Designing an antibody against a Shouchella DUF2642 protein

How can a binder cover greasy side chains when charged and polar groups lie among them? This site on a DUF2642 domain-containing protein from Shouchella posed that problem, mixing methionine, leucine and phenylalanine with arginines, histidines and exposed backbone across strands and loops. Nothing here was made or assayed; all structures and binding effects are predictions.

Target sequence: MSNKAEWQLHDPYVYGMLAKQIGTTIGVQTTRGALRGILKAVQPDHLVVEMGGTPFYVRSQQIIWVHPAKVHQAKAQQVKQKN

Starting antibody Fv: VH: QVQLQESGPGLVKPSETLSLTCTVSGGSISSGLYSWGWIRQPPGKGLEWIGSIFGNGETDYNPSLKSRVTISVDTSKNQFSLKMNSMTAADTAVYYCARVSQGIPDGGRIYFYNALDYWGQGTLVTVSS VL: QSALTQPPSVSGAPGQRVAISCTGSSAINSDNPQFHWYQQLPRTAPKLLIYGNTRRPSGVPDRFSGSQSGTSASLVITGLQPEDEADYFCQSLIVEAWELVFGTGTKVTVL

A model of the two together, with the target as the first chain:
């Protein structure tokens, strides 16, 4: 049996749950530390998490767990920062 | 190469608002690899993180201070600022600004450490009548 | 109170080994928390000494080493030198609140 990089083959229920969370803020524990940001995409082999306005492409095999999170915006920069 | 410098008044009256600014040189405040933090140290005591801000304005605050702290950023001046309301004698401390490295390049990789790799020299703020 | 507890002081003679503990409370809620260490010489700003549990920034001598076990960390100084007399702080992240927390601090005295 070949080992596949696609996490939907290894973690189908985690993949399915994360797909429902797109557009929300999440915390991610990775093998290289914790990050927190807006979940922009769930791809077959990675997440896209936008932290501080910068996208991070987090490989599925490097994820330990994911949890809901919040990020607060300073008042002078609102709404239009969501792109 | 990155340098941070605190500026603001050294004396604040009780119940008034502290306002400090940190000027960043040798690097841009706008990267999501970094956030920008305020830390204080009462004389002879330990370090306390106050809060941090990203260049896009996203903030995090120490829960024990959150009700009276506001951090803001001005990317056009490459500066970030601290306001702390309702100052008391217990708030007398050296105030530092620092860079928080969310992602540190290490061996051609990035690790998410949340470490403070560059610090300002600090400014003493005394709360006295 | 503090999520990270350190002994108030440790001491050693030049050339000796000293170790500083950083004991995490239940608020350090990760199986693999990341600890950082700062050296603060008298009347100066803290300086990053160790990051990511074990890593040394450029310019930090290899007689400084860090380790992590569970929710606790340790800084070891071998070959203790007079210039190592300083305050040392550990630091980590409380992930739920995204809160940076410092240890209570340890004064190292060189005898």

HC and LC mark the binder's heavy and light chains, each numbered sequentially; residues without a chain label belong to the target. Each design was compared with the reference, the best so far, initially the starting Fv. Edits were kept only where stated.

1. Grafting HC G32S and HC D60T onto the reference greatly loosened its predicted grip. HC G32 had made a backbone hydrogen bond to T54, and HC D60 a salt bridge with R36. The variant could not be placed reliably. Threonine cannot balance arginine's charge, a plausible cause, though neither edit was tried alone.

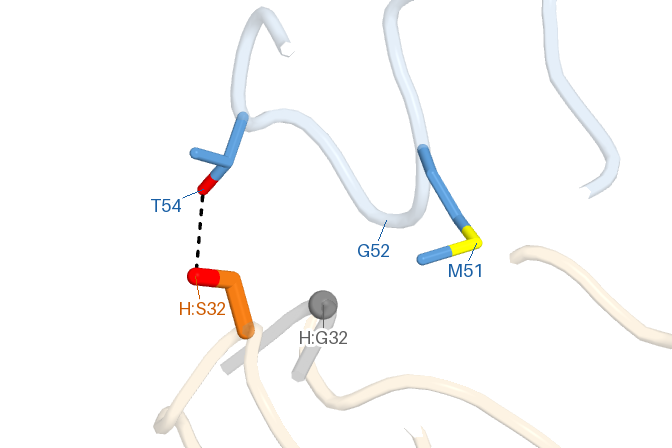
HC G32S near M51, G52 and T54, with the old side chain gray, the new one orange and target residues blue. These views use one predicted model apiece and draw its polar contacts as dashes; a bond that most other predictions lack is treated as absent in the text.

2. Computationally, the binder carrying HC R109Y, HC Y111D and LC W98V bound far less favorably than the reference. Both HC residues had rested against R32, while LC W98 covered A34, L35 and R36. No trustworthy pose emerged. Valine offers much less surface than tryptophan, but the blame could not be apportioned.

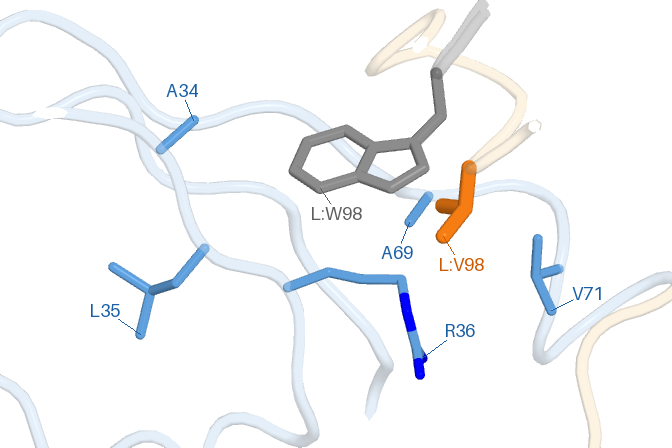
LC W98V beside A34, L35, R36, A69 and V71.

3. Carrying HC L33I and LC S30A, the modelled complex appeared about as stable as the reference. Isoleucine lay against F56 as leucine had, suggesting that either nonpolar shape served. LC S30 had only grazed Q29 and W65, and alanine still brushed Q29.

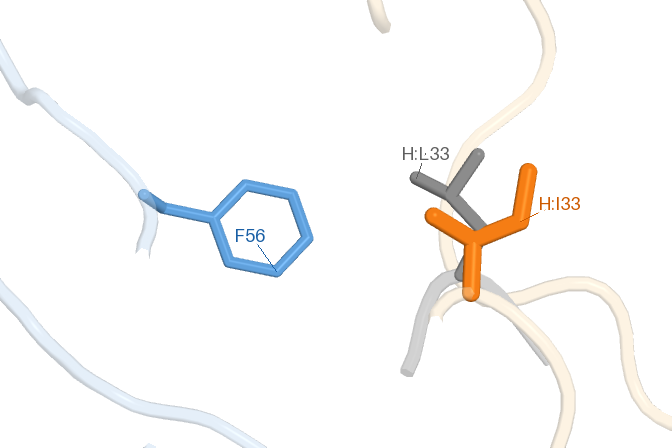
HC L33I next to F56.

4. Adding HC I53E and HC T59A sharply weakened the predicted hold. HC I53 had scarcely reached A74, whereas HC T59 hydrogen-bonded to the H72 backbone. The new pose was uncertain. Alanine lacks threonine's hydroxyl but keeps its backbone, so a charge replacing the nonpolar HC I53 may have mattered as well.

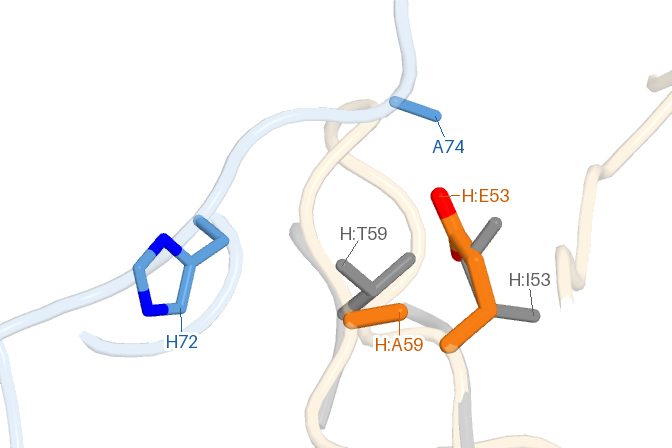
HC T59A and HC I53E near H72 and A74, laid onto the earlier design's pose.

5. With HC S31G, HC Y111N and LC V95F, computed binding was comparable to the reference. HC position 31 made no lasting contact either way. Asparagine stayed against R32 and added a hydrogen bond, while phenylalanine extended valine's A34 contact to G27, V28, Q29, W65 and H67. However, the binder shifted and HC CDR2 lost contacts with V71, Q73 and A74, perhaps cancelling the gains.

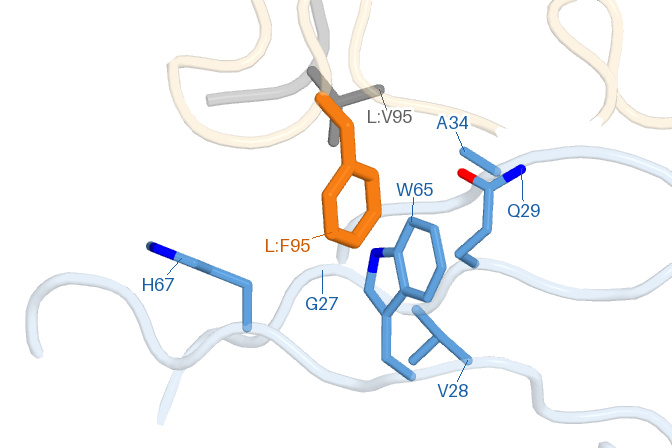
LC V95F among G27, V28, Q29, A34, W65 and H67.

6. Carrying HC N56D and HC G57R, the complex was predicted to be much less stable. HC N56 had lain against G52 and hydrogen-bonded through backbone to Q73; HC G57 had made backbone bonds to A74 and Q77. New charges may have disturbed this turn, but the model gave no dependable arrangement to inspect.

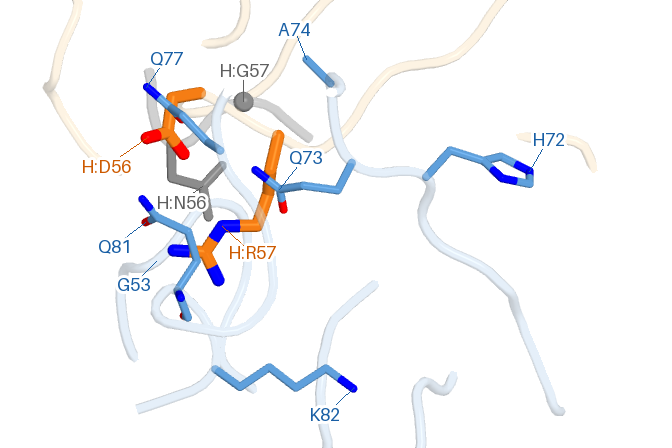
HC G57R and HC N56D, laid onto the earlier design's pose, near G53, H72, Q73, A74 and Q77.

7. Grafting HC F54I and HC N56T onto the reference cost much of its predicted grip and left the pose unresolved. HC F54 had covered M51 and G52, with HC N56 also against G52. Beta-branched replacements may fit this surface poorly. Notably, HC N56 had again been replaced in a design that fared badly.

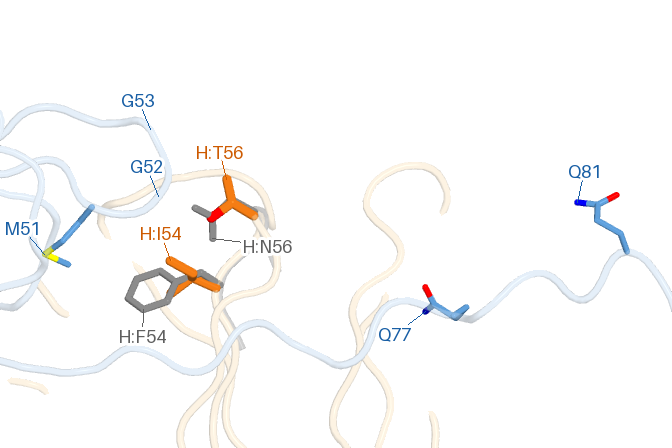
HC N56T and HC F54I near M51, G52 and G53.

8. The binder carrying HC I110F and HC Y111L was computed to bind about as well as the reference. Phenylalanine reached F56, where isoleucine had only skimmed R32, and leucine preserved tyrosine's packing against R32. The pose moved, gaining a salt bridge from HC D106 to R32 but giving up contacts along V71, H72 and A74, apparently an even trade.

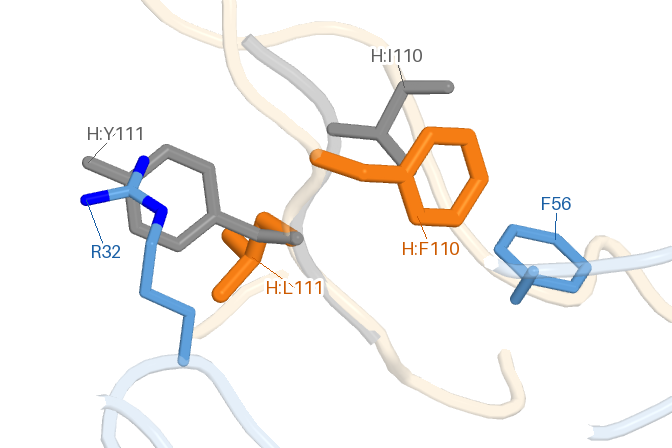
HC I110F and HC Y111L beside R32 and F56.

9. With HC G32Q, HC G57E and HC T59Y, predicted stability was essentially unchanged. Glutamine exchanged the T54 hydrogen bond for packing. Glutamate and tyrosine retained the backbone pairing with A74 and H72, respectively, and packed along that loop, though the Q77 bond and threonine's additional H72 bond disappeared. These positions could thus accept larger residues, shifting suspicion in designs 1, 4 and 6 toward the accompanying edits.

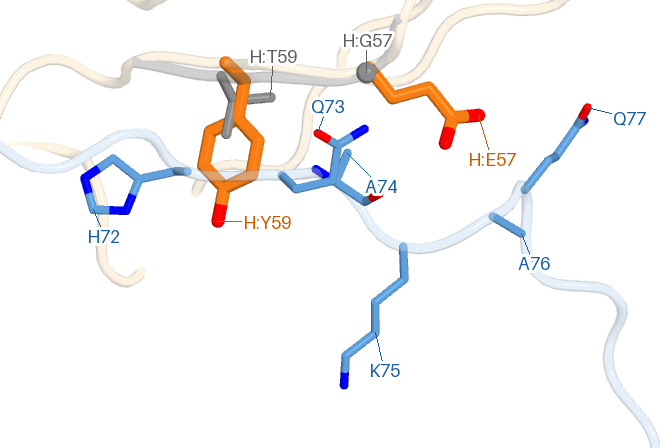
HC G57E and HC T59Y along the target segment from H72 to Q77.

10. Introducing HC G103A and HC R109I left the predicted grip about the same. Alanine reached F56, where glycine had no stable contact. Isoleucine stayed against R32 without arginine's repelling positive charge. The contacts did not explain why this brought no gain.

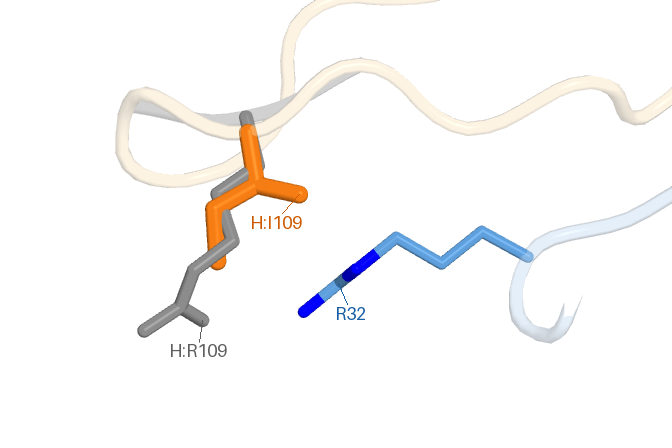
HC R109I next to R32.

11. Computationally, the binder carrying HC E58D and HC R109P bound comparably to the reference. The shorter aspartate lost glutamate's hydrogen bond to the G52 backbone and its V71 packing. Proline removed the like charge beside R32 but hardly reached it. Reduced repulsion may have offset reduced contact.

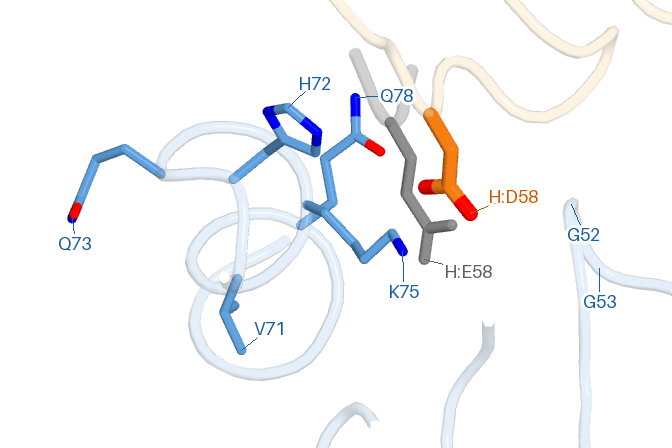
HC E58D near G52, G53, V71 and H72.

12. Carrying HC Q102Y, LC Q34Y and LC E96L, the modelled complex appeared more stable, and became the reference. HC Y102 kept glutamine's M51 contact and added F56. The LC positions, previously without persistent contacts, now placed tyrosine against R32 and G33, and leucine against H67. As the pose shifted, LC D31 reached I64 and LC W98 reached M51, while HC G32 released T54 and HC F112 left M51. Broader nonpolar coverage probably helped, although no edit was isolated.

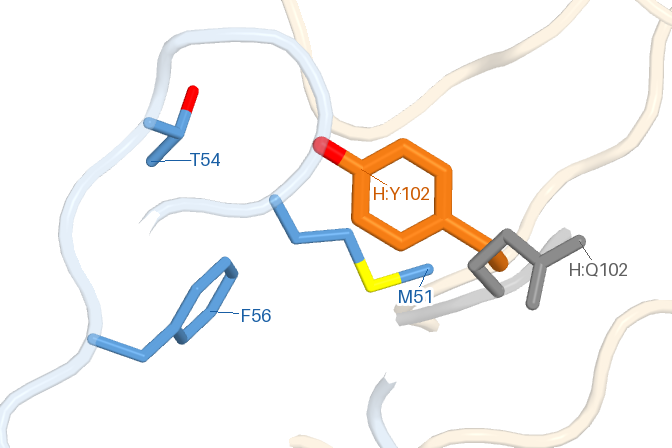
HC Q102Y beside M51, T54 and F56.

13. Grafting HC F112L and LC L93Q onto this reference loosened its predicted grip. Leucine retained phenylalanine's backbone bond with R32 and packing on G33, L35 and F56, and added A34. Glutamine lost the faint A34 contact of LC L93. The binder moved, parting LC Y34 from G33 and LC S30 from Q29. The aromatic ring may have filled its space better, or LC L93 may have supported the loops.

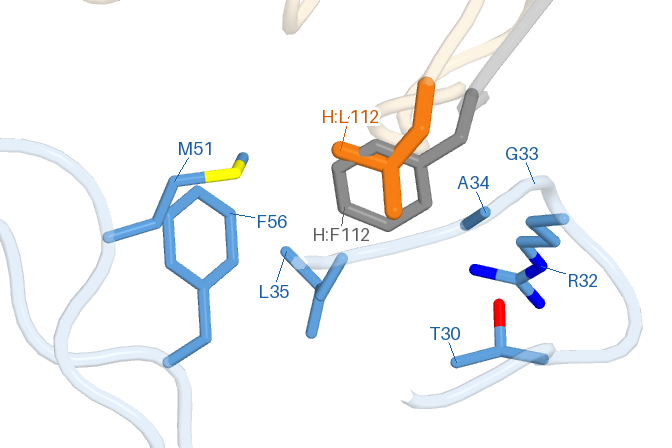
HC F112L amid R32, G33, A34, L35 and F56.

14. With HC N56Q, HC G57I and LC D31F, computed binding was less favorable. Phenylalanine kept aspartate's packing on Q29, I64 and W65 and gained a backbone hydrogen bond to Q29. Isoleucine restored backbone pairing with A74, which the reference lacked, but glutamine abandoned asparagine's G52 contact. The shifted pose also separated HC Y102 from F56 and LC W98 from M51. Replacing HC N56 was again a suspect.

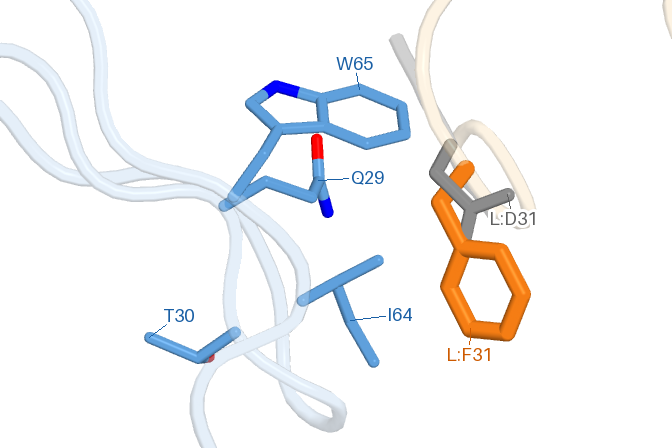
LC D31F near Q29, T30, I64 and W65.

15. Carrying HC G103A and LC D31W, the complex was predicted to be more stable, and both edits were kept. Alanine again added contact with F56. Tryptophan covered Q29, I64 and W65 as aspartate had, reached T31, and gained a backbone bond to Q29, while LC S30 lost its own in a shifted pose. A broad ring plausibly suited this patch better than a carboxylate. Still, phenylalanine had not rescued design 14, and alanine's share remained unknown.

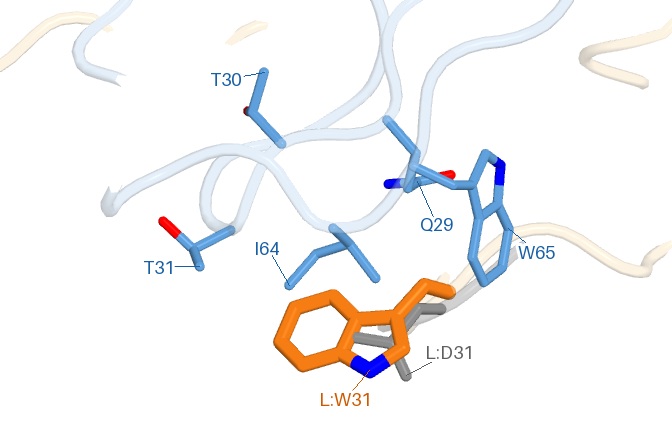
LC D31W among Q29, T30, T31, I64 and W65.

16. Adding HC E58D and HC R109W tightened the predicted grip, and this design became the reference. Aspartate traded the G52 hydrogen bond for packing on V71. Tryptophan stayed against R32, replacing a like charge with a ring capable of cation–π attraction. Isoleucine and proline had also removed that charge without a net gain, so the ring may have mattered, but partner edits and backgrounds differed, and tyrosine had appeared in the poorly faring design 2.

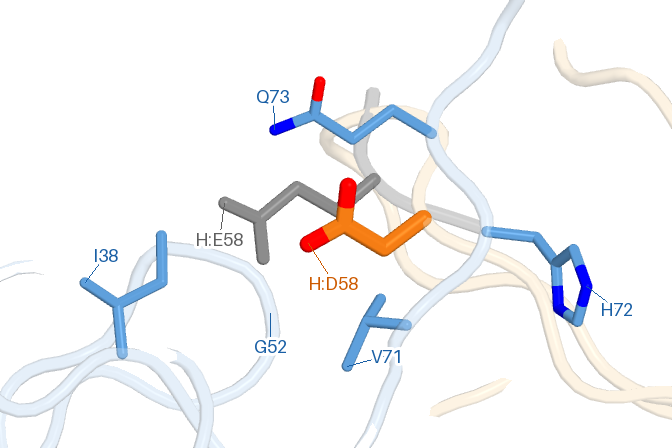
HC E58D near I38, G52, V71, H72 and Q73.

Design 16 was the best overall, with a confidently modelled interface and predicted binding far better than the start. It carried HC E58D, Q102Y, G103A and R109W, with LC D31W, Q34Y and E96L.

Final sequence: VH: QVQLQESGPGLVKPSETLSLTCTVSGGSISSGLYSWGWIRQPPGKGLEWIGSIFGNGDTDYNPSLKSRVTISVDTSKNQFSLKMNSMTAADTAVYYCARVSYAIPDGGWIYFYNALDYWGQGTLVTVSS VL: QSALTQPPSVSGAPGQRVAISCTGSSAINSWNPYFHWYQQLPRTAPKLLIYGNTRRPSGVPDRFSGSQSGTSASLVITGLQPEDEADYFCQSLIVLAWELVFGTGTKVTVL

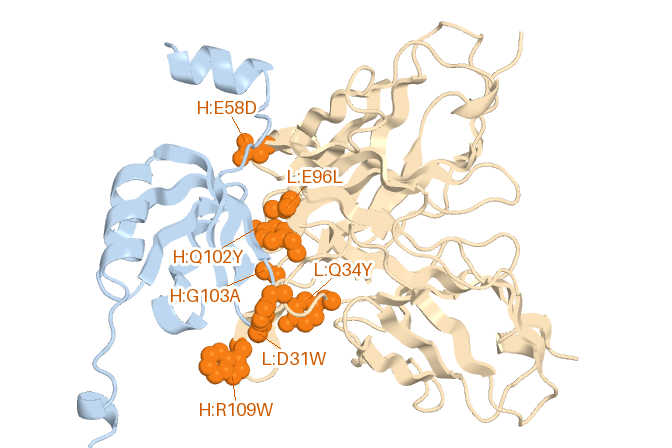
The final complex, with the target pale blue, the binder pale orange and side chains differing from the start as orange spheres.

For this target, the predictions favored broad aromatic and nonpolar coverage: HC Y102, A103 and F112 around F56, HC F54 over M51, LC W98 across A34 to R36, LC W31 against I64 and W65, and LC L96 against H67. Around R32 they favored uncharged rings, HC W109 and LC Y34, while HC position 111 also tolerated leucine or asparagine. They supported keeping the HC D60 salt bridge to R36, HC N56 against G52, and backbone pairing from HC positions 59 and 112 to H72 and R32. Although the edits were always tested in groups, the predictions argued against replacing HC N56 or D60, putting a charge at HC position 53, or shrinking HC F54, HC F112 or LC W98.